The starting design was a 118-residue nanobody, modelled against a STAS/SEC14 domain-containing protein from Oceanicoccus sagamiensis. It sat with its framework face and CDR2 on a helical patch of the target, while CDR3 reached over to a neighbouring strand.

Target sequence: MLKLKPPKLVVLMSIKSVWESKHQLYNLYLGKVGVDDLIEATLHFSGSAKADDLHTIICDWTLADIADMTVADLDRLVAHVGAWAKTSPDVKQAVVMPGDESRQGLASMYGFLSDNLPWQVEVFASLEEARAWLDA

Starting nanobody: QVQLQESGGGLVQAGGSLRLSCAASGYTSIIDATGWYRQAPGKEREFVAAIFSNGNTYYADSVKGRFTISRDNAKNTVYLQMNSLKPEDTAVYYCAARVRRSGRNGYWGQGTQVTVSS

A model of the two together, with the target as the first chain:
Amino acid sequence: MLKLKPPKLVVLMSIKSVWESKHQLYNLYLGKVGVDDLIEATLHFSGSAKADDLHTIICDWTLADIADMTVADLDRLVAHVGAWAKTSPDVKQAVVMPGDESRQGLASMYGFLSDNLPWQVEVFASLEEARAWLDA
Amino acid sequence: QVQLQESGGGLVQAGGSLRLSCAASGYTSIIDATGWYRQAPGKEREFVAAIFSNGNTYYADSVKGRFTISRDNAKNTVYLQMNSLKPEDTAVYYCAARVRRSGRNGYWGQGTQVTVSS
Repeated sequence: MLKLKPPKLVVLMSIKSVWESKHQLYNLYLGKVGVDDLIEATLHFSGSAKADDLHTIICDWTLADIADMTVADLDRLVAHVGAWAKTSPDVKQAVVMPGDESRQGLASMYGFLSDNLPWQVEVFASLEEARAWLDA
Repeated sequence: QVQLQESGGGLVQAGGSLRLSCAASGYTSIIDATGWYRQAPGKEREFVAAIFSNGNTYYADSVKGRFTISRDNAKNTVYLQMNSLKPEDTAVYYCAARVRRSGRNGYWGQGTQVTVSS
């Protein structure tokens, strides 16, 4: 039985995205999300005309399975995010990663690796904290 | 409000060992993670290893099994033990500290040269 894909997000199979304003992108990651999916999403959004006005991104991992994600995967992702950041440099990225120590550790490691980007990257255990940081 | 000072670099023959130190001073209680980057001539700076306040450690694949990061909280010092050194490990090694909710690595040391001769 074939799994139905969301109509609006067929390019981003495990990612549902909403532009909450012309300046803010909200991404919800669902189920098993691999680094190749994240790189494809990065290429998709960086190529979008809406990226010209982007200032804040929420990456919500509450419903995601990252059991297979590695530091090497994060290095690959950061390289592609870095390419995007050259064209959209004034961005705050809030990573919402509730869960156990392993999940929080990998999210924190993404934050650590992102130091070469012009973006401000921070990790939160809740969406409420992330939104408070973005509004500050 | 935080200063980082690296030490322990130098010249060593391939197969040898060095221990780098990163001593932190100032408001060190705000540090969430401390790590090492390295930059060889003509190359981009690359991640080496990091240790987080909860004790978790992470390594680049190129150094796993050869390098060990550790922390002495009493001395506010993070160590990088580098064993089985290779000429490709030659680089300036930088200590970096990430402050919680700063959004970026907030503090950097001046760097210490490691040169591995064949």

Numbering runs sequentially along each chain, without an antibody scheme. The binder's Ala33, Tyr37, Phe47 and Ala50 gathered around the target's Phe112, and its Phe47, Phe52 and Tyr58 lay against the target's Met109. In CDR3, Arg98, Arg101 and Gly103 made polar contacts with the target strand at Val121 and Glu122. All structures and outcomes here were computed, and none was measured. Each trial edited the best design so far, called the parent sequence.

Trial 1 was R101N, in CDR3, where Arg101 rested against the target's Glu122 and hydrogen-bonded to it through the backbone. When this edit was introduced into the parent sequence, predicted binding weakened. Asn101 made a backbone hydrogen bond to the target's Trp133 instead. A short, neutral side chain was probably a poorer partner for the acidic Glu122.

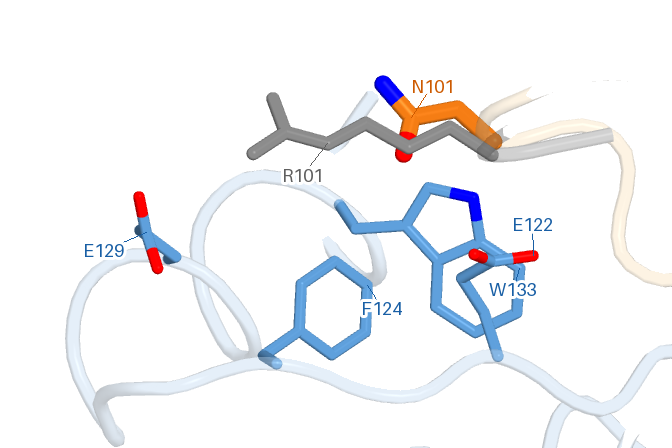
R101N, with the old side chain in gray, the new one in orange, and the target's Glu122, Phe124, Glu129 and Trp133 in blue. The close-ups each come from a single predicted structure, whose polar contacts are dashed; the text counts only contacts that most of the models share.

Trial 2, Y58T, changed a CDR2 tyrosine that lay against the target's Val71, Gly105 and Met109 and hydrogen-bonded to the Gly105 backbone. The effect on computed binding was strongly negative. The variant could not be placed reliably on the target, but threonine was plausibly too short to cover the patch the ring had covered.

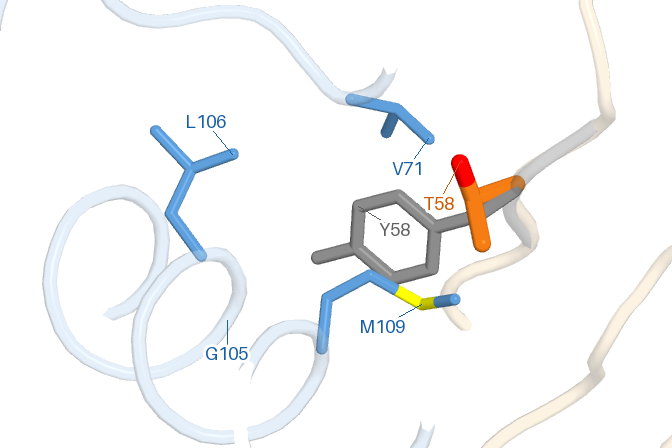
Y58T laid onto the parent's pose, beside the target's Val71, Gly105, Leu106 and Met109.

Trial 3, R101H, returned to the arginine beside the target's Glu122. The variant was expected to bind more weakly than the parent sequence. His101 only grazed the target's Glu122 and Trp133, and a new hydrogen bond from the binder's Trp108 to the target's Asp115 did not make up the difference. Histidine, like asparagine, may have lacked the necessary reach and charge.

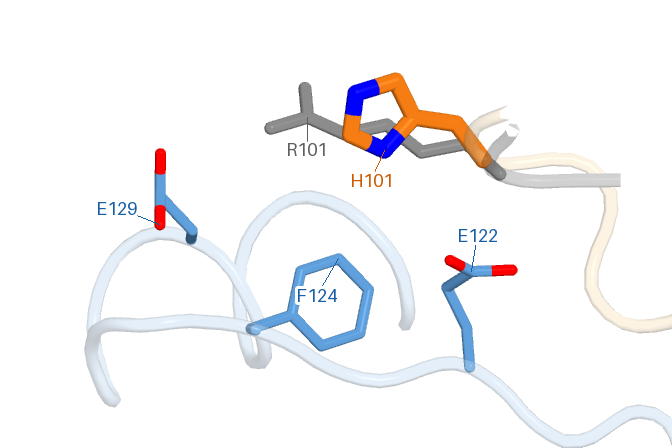
R101H with the target's Glu122, Phe124 and Glu129.

Trial 4 was Y59I, at a CDR2 tyrosine that only brushed the target's Val71. With this edit in place, predicted binding fell sharply. Ile59 kept no consistent contact with the target. So small a change in contacts does not explain the loss, though the tyrosine may have helped support CDR2.

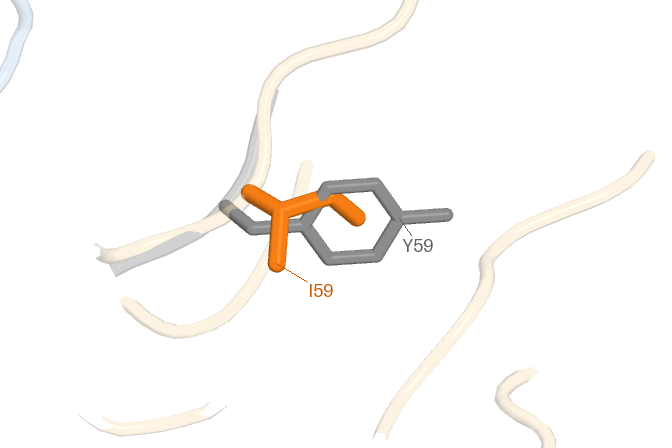
Y59I, with no target residue close enough to be drawn.

Trial 5, G35L, added a side chain at a CDR1 glycine in marginal contact with the target's Phe112. The modelled effect on binding was a large loss, and no dependable pose emerged. Leucine probably filled space that the target's ring needed.

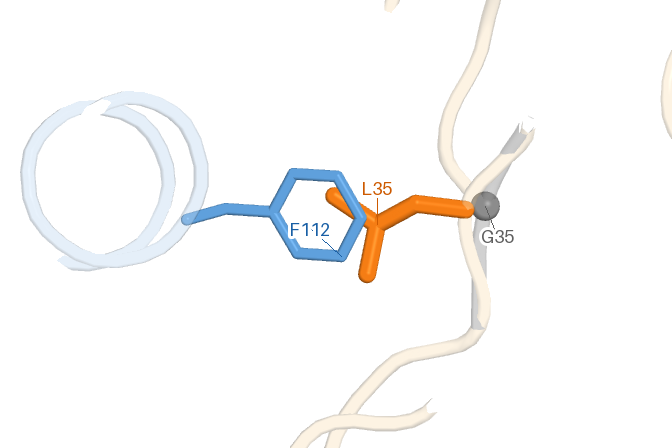
G35L laid onto the parent's pose, next to the target's Phe112.

Trial 6, R98E, reversed a charge in CDR3. Arg98 formed a salt bridge with the target's Glu122, hydrogen-bonded to the backbone of Gly111 and Val121, and leaned on Gly111 and Phe112. The variant was predicted to bind far more weakly than the parent sequence. Its placement was uncertain, but a glutamate side chain cannot donate those hydrogen bonds and would likely repel Glu122.

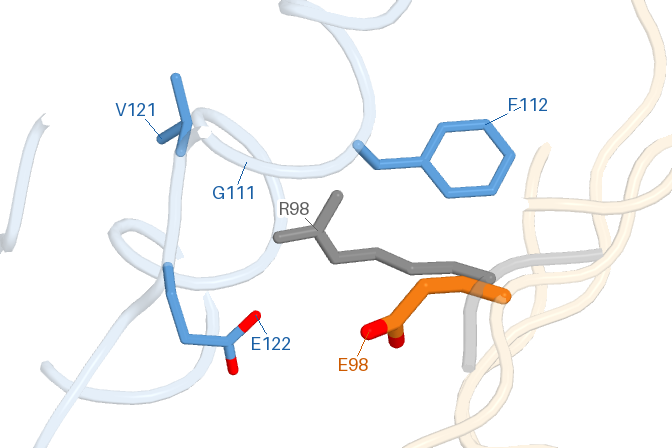
R98E laid onto the parent's pose, among the target's Gly111, Phe112, Val121 and Glu122.

Trial 7 was T34D, at a CDR1 threonine that scarcely reached the target's Phe112. Introducing it greatly weakened computed binding. Asp34 was just as peripheral, while the binder's Tyr58 lost its packing against the target's Gly105. The contacts explain little here, although a new charge might have unsettled the nanobody's own fold.

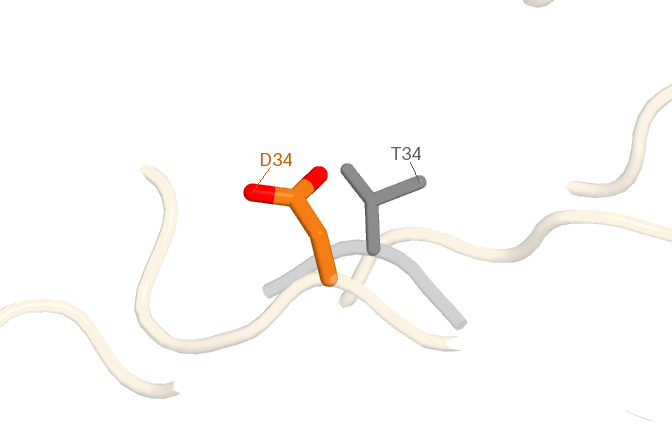
T34D, with no target residue near enough to show.

Trial 8, R100P, replaced a CDR3 arginine that made only glancing contact with the target's Glu122. The effect on predicted binding was positive, and the variant became the parent sequence. Pro100 hardly touched Glu122 either, but the binder's Asn105 gained hydrogen bonds to the backbone of Leu117 and Pro118 in a target loop. Proline restricts the backbone, so it may have held CDR3 in a shape that served its neighbours better.

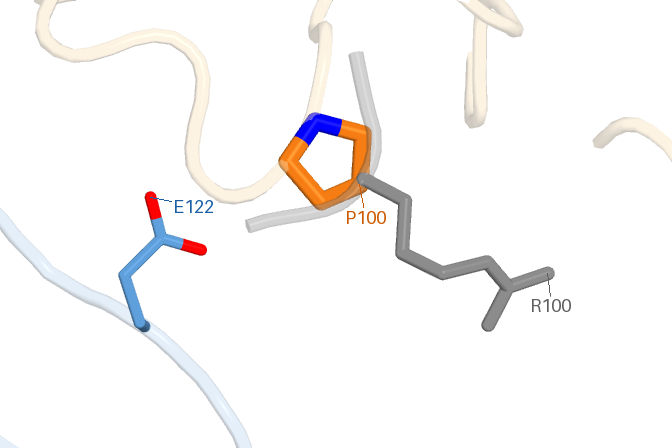
R100P beside the target's Glu122.

Trial 9, Y58F, removed the hydroxyl from the binder's Tyr58, which in the new parent packed against the target's Val71 and Met109. The variant was expected to bind more strongly than the parent sequence, and Y58F was carried forward with R100P. Phe58 kept the same partners, and the binder's Tyr37 gained packing against the target's Asn116. The tyrosine's earlier hydrogen bond was already absent in the parent, so a purely nonpolar ring may have suited this greasy patch better.

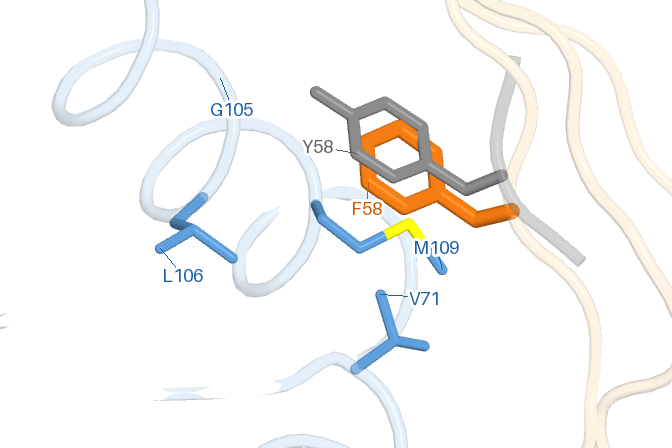
Y58F with the target's Val71, Gly105, Leu106 and Met109.

Trial 10 was R101L. By now Arg101 lay against the target's Glu122 and Phe124, held Glu122 by a salt bridge and a backbone hydrogen bond, and also bonded to the Val123 backbone. When leucine took its place, modelled binding was much weaker. Leu101 kept the packing and the backbone bond to Glu122, and even reached the target's Trp133, but the salt bridge and Val123 bond vanished. The binder's Tyr37 and Asn105 lost contacts too. Extra nonpolar contact apparently could not replace arginine's polar tip.

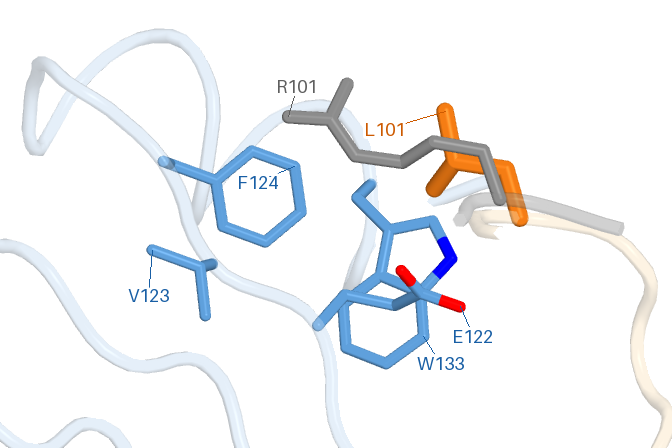
R101L with the target's Glu122, Val123, Phe124 and Trp133.

Trial 11, R101M, put a flexible, uncharged side chain in place of the same arginine along the target's strand. The computed effect on binding was strongly negative. Met101 made the same contacts as leucine had, while the binder's Tyr37, Arg45 and Ala50 lost interactions with the target's Leu113, Asn116 and Met109, respectively. This suggested that length without arginine's charge and hydrogen-bond donors was not enough.

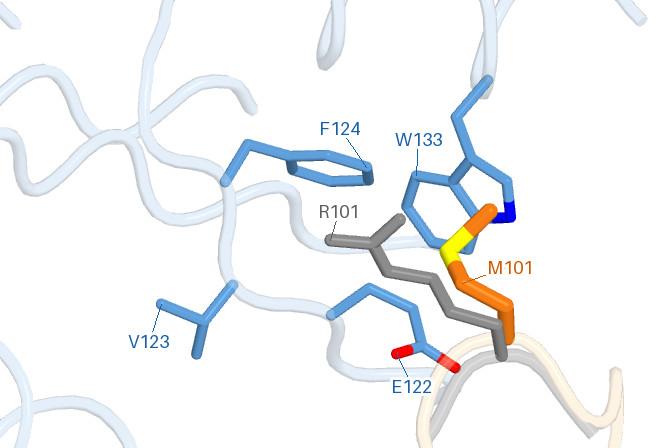
R101M beside the target's Glu122, Val123, Phe124 and Trp133.

Trial 12, G106S, changed a CDR3 glycine that just skimmed the target's Asp115. The variant was predicted to bind less well than the parent sequence. Ser106 formed a hydrogen bond to Asp115, but the binder's Tyr37 lost its bond to the target's Leu113 and its packing against Asn116, and the binder's Arg45 lost its bond to Asn116. The local gain seemed to come at the expense of the framework's fit.

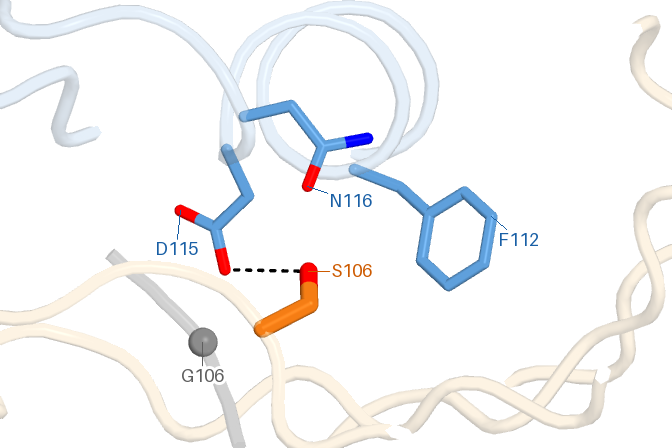
G106S with the target's Phe112, Asp115 and Asn116.

Trial 13, R104E, reversed the charge of a CDR3 arginine in light contact with the target's Asp115. Its introduction left predicted binding essentially unchanged, and the parent sequence was kept. Glu104 was equally marginal, and the binder's Ala50 lost its packing against the target's Met109. This side chain probably sat too far out for its charge to matter.

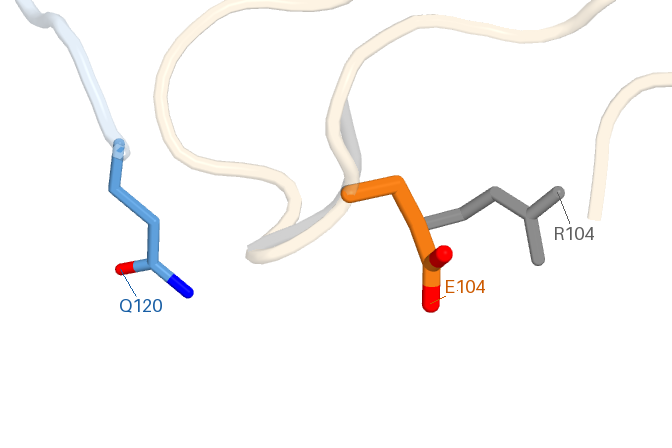
R104E near the target's Gln120.

Trial 14, N54S, shortened a CDR2 asparagine that hydrogen-bonded to the target's Glu101. The effect on modelled binding was neutral, and the edit was not retained. Ser54 had no lasting contact with the target, and the binder's Arg101 lost its salt bridge to the target's Glu122. The asparagine's bond was perhaps easily replaced by water, and the result hinted that Arg101 offered more than its salt bridge alone.

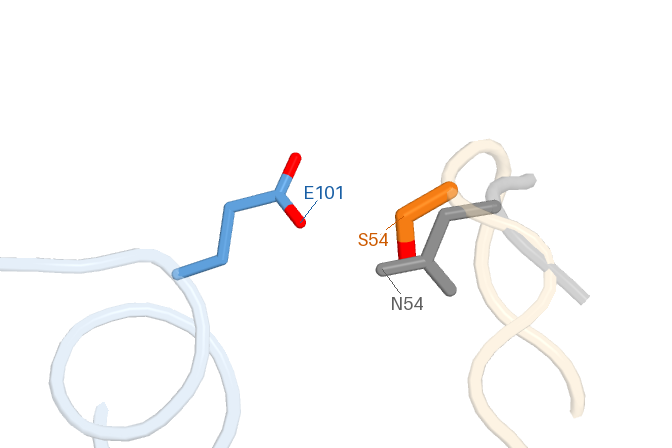
N54S beside the target's Glu101.

Trial 15 was G103F, at a CDR3 glycine whose backbone now hydrogen-bonded to the target's Gln120. The variant was expected to bind far more weakly than the parent sequence. No trustworthy pose was found. A bulky ring may have crowded the target's strand, or the loop may have needed a bend that glycine makes most easily.

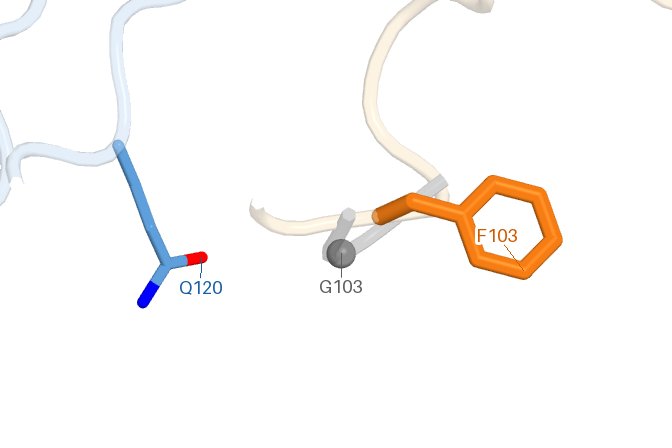
G103F with the target's Gln120.

Trial 16, F58G, removed the binder's ring from the target's Val71 and Met109. With this edit, computed binding dropped steeply. Gly58 made only faint contact with Met109, and other contacts rearranged: the binder's Gly103 gained backbone bonds to the target's Val121 and Glu122, while its Arg98 lost a salt bridge to the target's Asp115. As with threonine at this position, the likely cost was leaving the nonpolar patch uncovered.

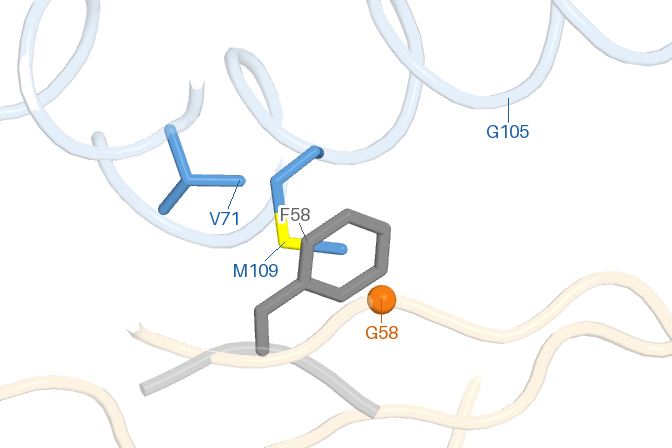
F58G with the target's Val71, Gly105 and Met109.

Trial 17, N105L, replaced the CDR3 asparagine that rested on the target's Asp115 and hydrogen-bonded to the backbone of Leu117, Pro118 and Trp119. The effect on predicted binding was strongly negative, and the variant's position on the target was uncertain. Leucine is similar in size but has no side-chain amide, so it presumably left that loop's backbone without a partner.

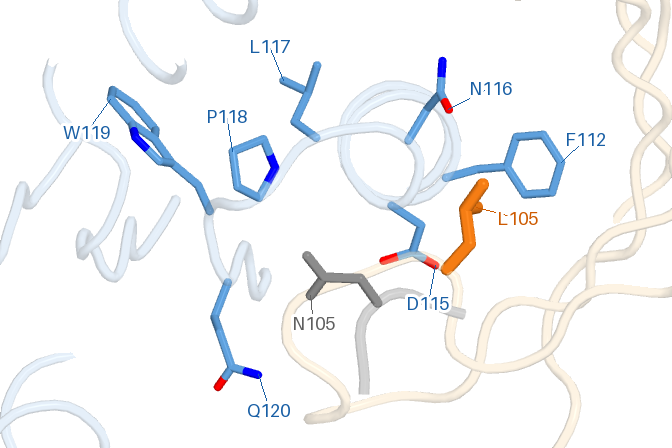
N105L laid onto the parent's pose, with the target's Phe112 and the stretch from Asp115 to Gln120.

The best design overall was R100P/Y58F. Its interface was modelled with confidence, and its predicted binding was far better than that of the starting design.

Final nanobody: QVQLQESGGGLVQAGGSLRLSCAASGYTSIIDATGWYRQAPGKEREFVAAIFSNGNTFYADSVKGRFTISRDNAKNTVYLQMNSLKPEDTAVYYCAARVPRSGRNGYWGQGTQVTVSS

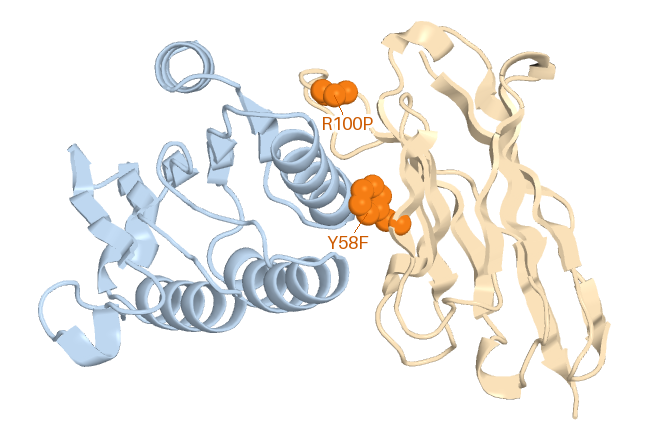
The whole final complex, with the target in pale blue, the binder in pale orange and the R100P/Y58F side chains as orange spheres.

The predictions favored a binder that met this target's helical patch with nonpolar side chains. Ala33, Tyr37, Phe47 and Ala50 surrounded the target's Phe112, with Gly35 apparently leaving it room, and Phe52 helped cover the target's Met109. Binder position 58 needed an aromatic ring over the target's Val71 and Met109, with phenylalanine the best of those tried. Along the target's loop and strand, the preference was for hydrogen-bond donors and positive charge: arginines at binder positions 98 and 101 near Glu122, and asparagine at 105 against the loop backbone. Proline at 100 and glycines at 103 and 106 seemed to keep CDR3 in a suitable shape.

Binder positions 54 and 104 tolerated the edits tried. The predictions argued against removing the ring at 58, replacing the polar side chains at 98, 101 or 105, and adding bulk at glycines 35, 103 or 106. They also favored keeping Thr34 and Tyr59, even though both hardly touched the target.